How does a small protein grip a helical surface where the greasy patches lie among charged side chains? That is the problem posed by this site on a transcription elongation factor from Flavobacteriaceae. Covering its methionines, leucines and phenylalanine also means accommodating the acids and bases beside them.

Target sequence: MVANKEELYHKCLETVNKQINKYQNEMDQIKESMENNDAHTDYDEDDSKGQLLGDFEKYAGYLDNSRKMKEKISKIDRKHYTEEIDFGSVIETSENYYFISAALGQITLEEGSTVYAISTDAPIYQEMKGKKAGESFKFNDKEHKILNVH

Starting minibinder: SAYAIILLYDLLAGKATEKDLANLRKYYGDDVVDMAMRLGDMIQNLDVPEEEIEAAYEKLAKKVSPKTAKILRFFFKFLMRARRHQ

The predicted pose of the binder on its target:
Amino acid sequence: MVANKEELYHKCLETVNKQINKYQNEMDQIKESMENNDAHTDYDEDDSKGQLLGDFEKYAGYLDNSRKMKEKISKIDRKHYTEEIDFGSVIETSENYYFISAALGQITLEEGSTVYAISTDAPIYQEMKGKKAGESFKFNDKEHKILNVH
Amino acid sequence: SAYAIILLYDLLAGKATEKDLANLRKYYGDDVVDMAMRLGDMIQNLDVPEEEIEAAYEKLAKKVSPKTAKILRFFFKFLMRARRHQ
Repeated sequence: MVANKEELYHKCLETVNKQINKYQNEMDQIKESMENNDAHTDYDEDDSKGQLLGDFEKYAGYLDNSRKMKEKISKIDRKHYTEEIDFGSVIETSENYYFISAALGQITLEEGSTVYAISTDAPIYQEMKGKKAGESFKFNDKEHKILNVH
Repeated sequence: SAYAIILLYDLLAGKATEKDLANLRKYYGDDVVDMAMRLGDMIQNLDVPEEEIEAAYEKLAKKVSPKTAKILRFFFKFLMRARRHQ
């Protein structure tokens, strides 16, 4: 597989946009749930709404994290390729493909291959950072060979 | 109340309906809601310096309960981060 950084970039944006939409929908549903309960009761002394507010805060935090990921992905120069592994690199190793972008997990390309989207904070990235094709690194007691860097 | 705090968030985020505003006015009074509407307008206007938005937020925070202000500060941070990335 030839790593298509343009496709990976757009797939990552699609994934994070889905996360953003999901978390916003959860927050909207919590608001609607509270609105329905308030509209029909004079007994608004129930503390169960405190749990719903906690859930709303949780999803707002997830939304904020997803927006940070979107910002990082948006900064990637999709047309600039480097020999050394750095932010925005697409790496083929003996084990997997990696895209140094954001912690989004497994991305499936149109041709069916998979790429792991990872952040610069990922431990495995710390072992491969700055390396080139032909070099190796160890992670979790296993040696990985860098086959290609884009 | 928890519902009232969520409505304040929606107002600052530019998502409050007219029904939401009417409910907010019943809960917080016109002065608080007018301050929140102005703050929301300032957040939406990218020409407004962040320090002016922060000052407007602090004025609003003094008009609500300490519990409400703590939660609202949490949401305000998210709104300002979203604004910076537009």

Each step in this ranked series compares a variant with the template, the best design so far. All structures and outcomes are computed, and none has been measured in the lab.

## Step 1: K19E

Q: Binder K19, in helix 2, forms a salt bridge with target E35. Does K19E leave the target bound more firmly?

A: No, far less firmly, the prediction says. No reliable pose emerges, but the change probably turns attraction to E35 into repulsion.

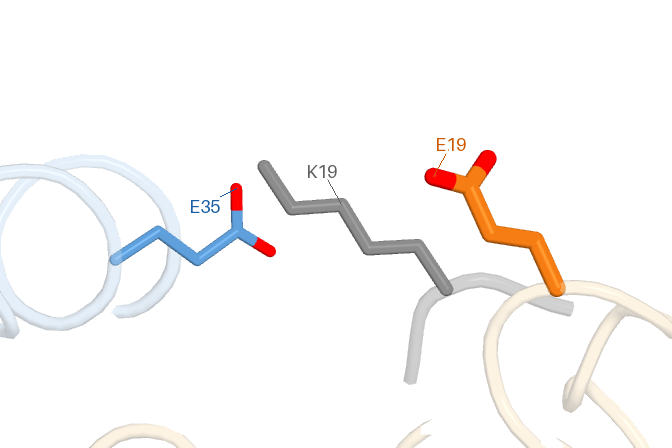
K19E beside target E35, with the old side chain gray, the new one orange and the target's residues blue. Throughout, dashed lines are the polar contacts of just the one model drawn; the text goes by what most predictions agree on, which may be fewer bonds.

## Step 2: D20E

Q: Binder D20, also in helix 2, pairs with target K31 while sitting near the like-charged E35. Does D20E undermine what the template does well?

A: Yes, predicted binding weakens, and the pose is uncertain. The charge is unchanged, so the extra carbon may misplace it between those target residues.

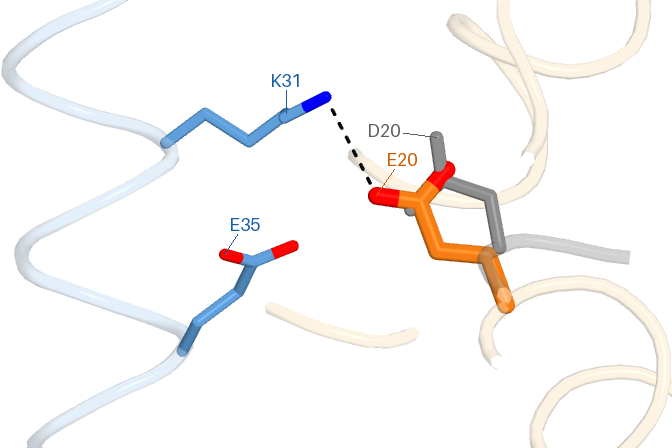
D20E with target K31 and E35.

## Step 3: I6L

Q: In binder helix 1, I6 nestles against target K31, M34, L53 and F56. Is I6L likely to hurt the interaction?

A: Yes, it is predicted to hurt badly, leaving no trustworthy pose. Leucine is similarly greasy but branches farther from the backbone, which suggests that shape matters here.

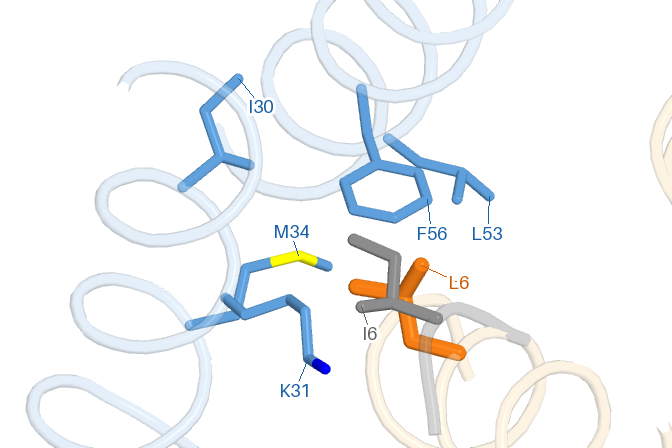
I6L among target I30, K31, M34, L53 and F56.

## Step 4: K19M

Q: K19M replaces the binder lysine that pairs with target E35 with a long, neutral side chain. Is the target held more firmly?

A: No, the modelled hold is much weaker, and its geometry unclear. Methionine approximates lysine's shape, so the missing charge is the likely cause.

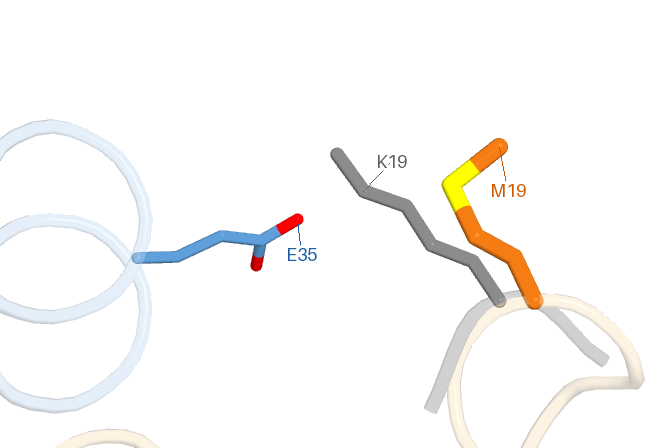
K19M laid onto the template's pose, beside target E35.

## Step 5: F75Y

Q: Binder F75, in helix 5, rests on target F56, E57 and A60. Does F75Y undercut the template?

A: Yes, it lowers expected binding. The new contacts are uncertain, but the added hydroxyl may be crowded, or buried without a hydrogen-bond partner.

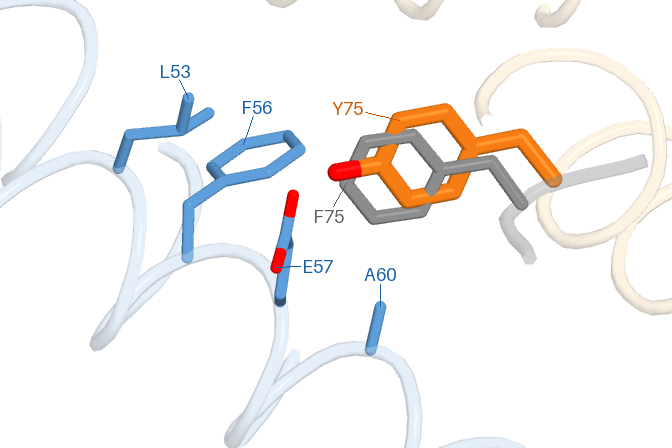
F75Y with target L53, F56, E57 and A60.

## Step 6: K19L

Q: Would K19L, putting a branched hydrocarbon where the binder's lysine meets target E35, harm the interaction?

A: Yes, the predicted harm is large, with no convincing pose. Like methionine, leucine offers the acid no charge or hydrogen bond, which probably explains the loss.

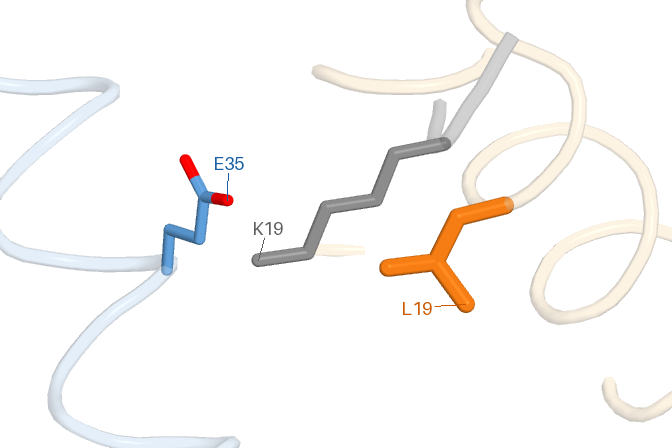
K19L beside target E35.

## Step 7: K19H

Q: K19H swaps the same binder lysine, target E35's partner, for a polar ring. Does the grip tighten?

A: No, the computed grip loosens, though less than with the other replacements. The pose is unresolved, but histidine, shorter and mostly uncharged, may be only a partial substitute. K19 stays.

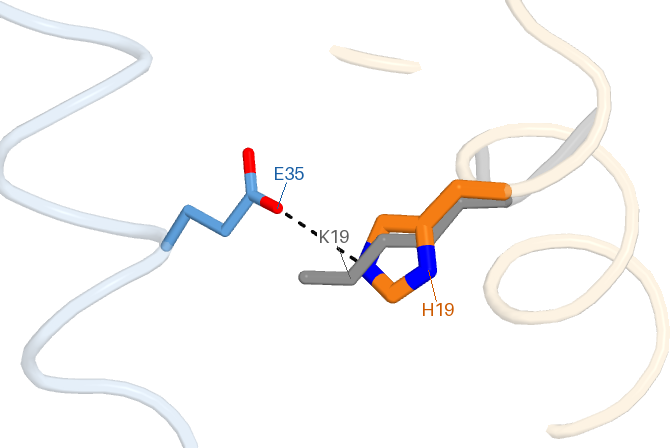
K19H beside target E35.

## Step 8: H85L

Q: Near the end of binder helix 5, H85 leans on target E71 and hydrogen-bonds to it. Does H85L undermine the template?

A: No, it improves predicted binding and becomes the new template. L85 gives up the hydrogen bond but lies against both R67 and E71, plausibly suiting the carbon stems of these charged target residues. Elsewhere, binder Y3 gains a hydrogen bond to target E35.

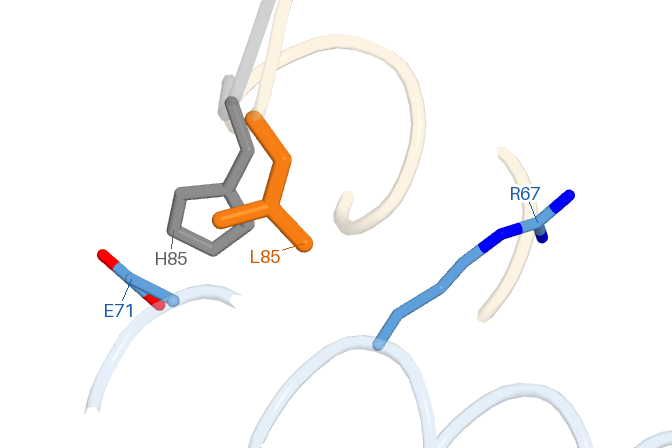
H85L with target R67 and E71.

## Step 9: K15I

Q: K15, in a binder loop, makes a salt bridge with target D28. Is K15I likely to hurt?

A: Yes, severely, according to the prediction. The binder cannot be placed reliably, perhaps because isoleucine removes a charge pair that helps orient it.

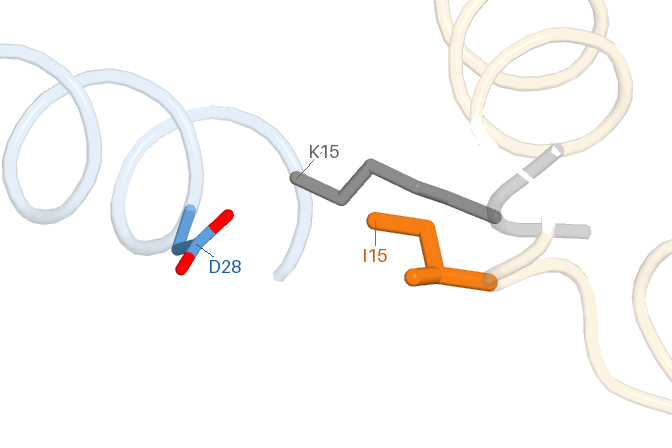
K15I beside target D28.

## Step 10: Y3R

Q: Y3, in binder helix 1, touches target M34 and hydrogen-bonds to E35. Does Y3R secure the target more firmly?

A: No, far less firmly in the model, with no dependable pose. Arginine could in principle pair with E35, but the aromatic ring's fit against M34 may matter more.

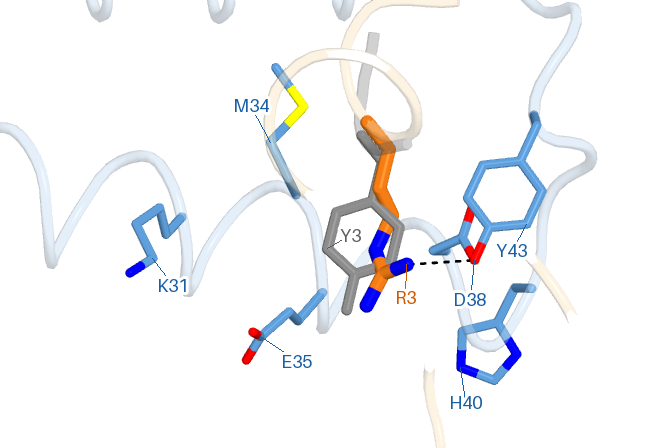
Y3R with nearby target residues, including M34, E35 and D38.

## Step 11: L7D

Q: Binder L7, in helix 1, only grazes target K31. Does L7D weaken the template?

A: Yes, expected binding falls sharply and the pose is in doubt. So slight a contact doesn't explain this, though aspartate might destabilize the binder's own helix.

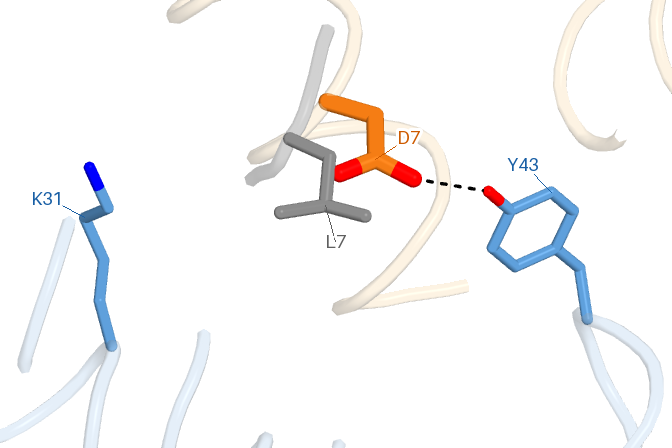
L7D with target K31 and Y43.

## Step 12: L85V

Q: Binder L85 lies against target R67 and E71. Would shortening it with L85V damage the interaction?

A: No, predicted binding stays about the same. Valine reaches both residues, so a smaller nonpolar group seems sufficient. The template keeps L85.

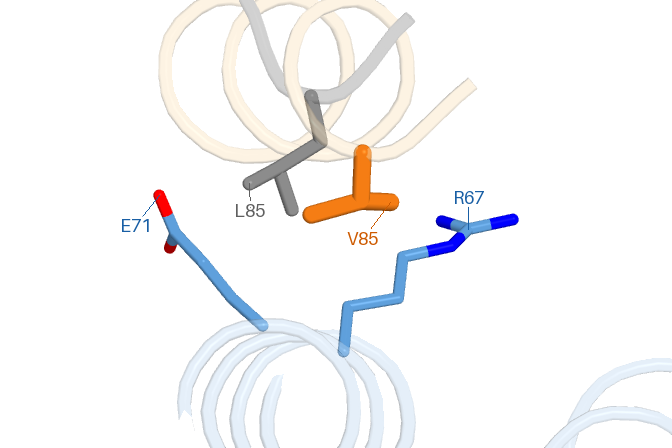
L85V with target R67 and E71.

## Step 13: R81A

Q: R81, in binder helix 5, forms a salt bridge with target D64 but also presses against the like-charged K68. Does R81A give a firmer hold?

A: No, the computed hold is far weaker. Alanine scarcely reaches D64, and losing that partner probably outweighs any relief from repulsion. The interface also shifts: binder K19 gains a salt bridge to target E35, but Y3 loses its hydrogen bond, and I71 and F75 slip off target E57 and A60, respectively.

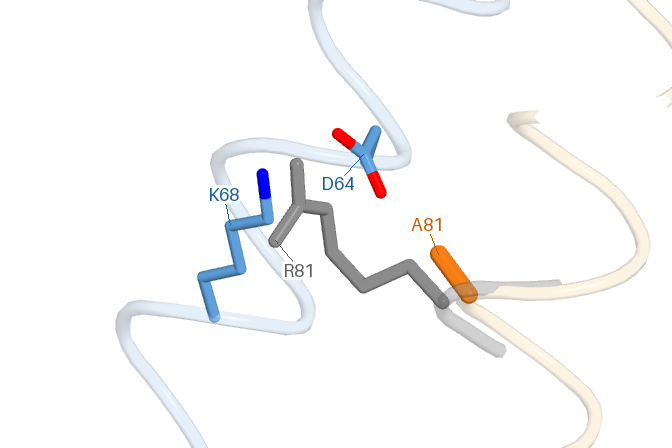
R81A with target D64 and K68.

## Step 14: R81N

Q: R81N puts a short, neutral amide where the binder's arginine meets target D64 and K68. Does it undermine the template?

A: No, it is predicted to build on it, and the change carries forward. N81 touches and hydrogen-bonds to D64. Unlike alanine, it apparently keeps that acid engaged while removing the repulsion from K68.

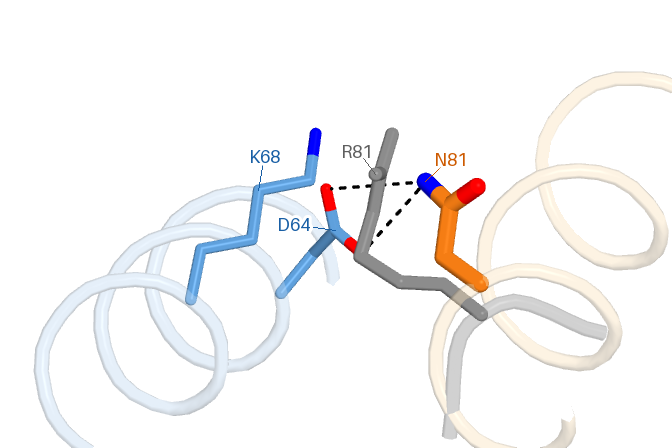
R81N with target D64 and K68.

## Step 15: K15R

Q: The binder's loop residue K15 pairs with target D28. Is K15R likely to do harm?

A: No, the modelled interaction is about as strong. Arginine keeps the salt bridge and also touches target Q24. Taken with K15I, this suggests that the charge is what counts. K15 stays.

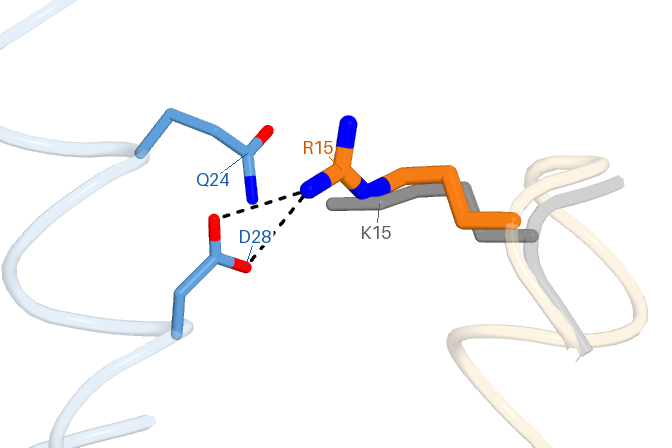
K15R with target Q24 and D28.

## Step 16: I6Q

Q: Binder I6 sits among target K31, M34, L53 and F56. Does I6Q make binding firmer?

A: No, predicted binding is far weaker, with no credible pose. A polar amide is probably a poor match for this largely oily patch, where even leucine fares badly.

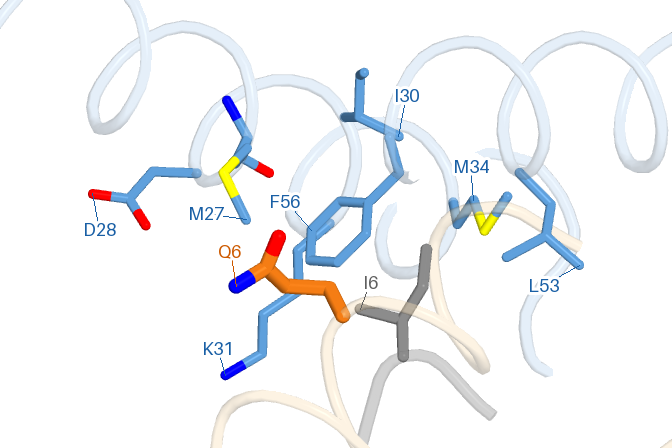
I6Q laid onto the template's pose, with target residues including K31, M34, L53 and F56.

## Step 17: F78I

Q: F78, in binder helix 5, covers target A60, G61 and D64. Does F78I erode the template's strengths?

A: No, computed binding improves, and the change is kept. I78 retains A60 and D64 but leaves G61. Binder Y3 also loses its hydrogen bond to target E35, and F75 its contact with A60. These losses don't explain the gain, though a smaller side chain may seat more comfortably.

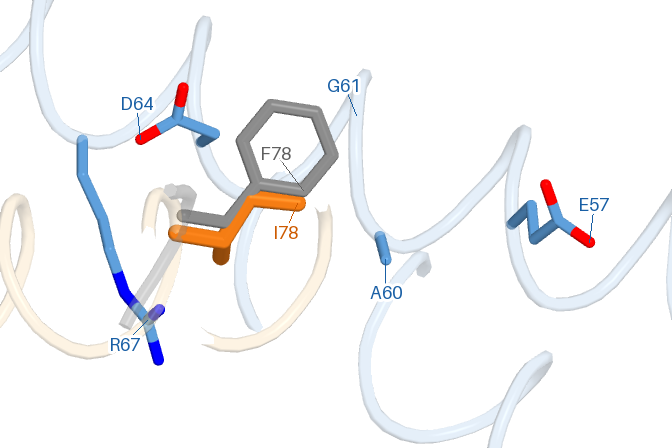
F78I with target E57, A60, G61, D64 and R67.

## What this target wants

The best design combines H85L, R81N and F78I, and its predicted binding is far better than the start's.

Final sequence: SAYAIILLYDLLAGKATEKDLANLRKYYGDDVVDMAMRLGDMIQNLDVPEEEIEAAYEKLAKKVSPKTAKILRFFFKILMNARRLQ

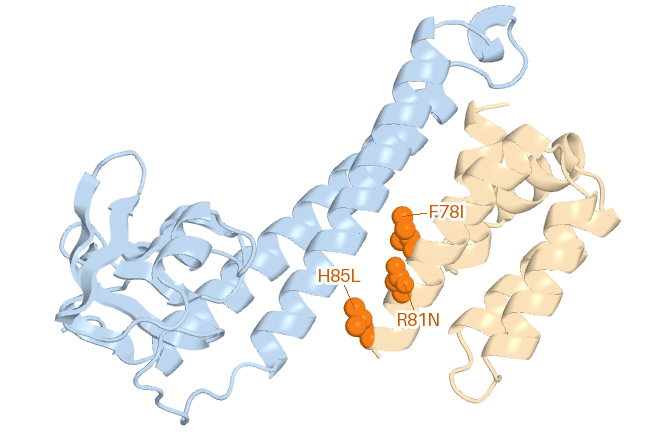
The final complex, with the target pale blue, the binder pale orange and side chains that differ from the start as orange spheres.

The predictions favor a closely fitted nonpolar center: binder I6 against target M34, L53 and F56, flanked by the rings of binder Y3 and F75. Around it, they favor matched charges, with lysine or arginine at binder position 15 for target D28, lysine at 19 for E35, and aspartate at 20 for K31.

Toward the end of helix 5, they favor compact side chains that still reach the target: isoleucine at 78, asparagine at 81 to hydrogen-bond with target D64, and leucine or valine at 85 against target R67 and E71.

The models argue against removing the positive charge at binder positions 15 or 19, putting arginine at 3 or aspartate at 7, and trimming 81 to alanine. Even conservative swaps deserve caution, since I6L, D20E and F75Y all cost predicted binding.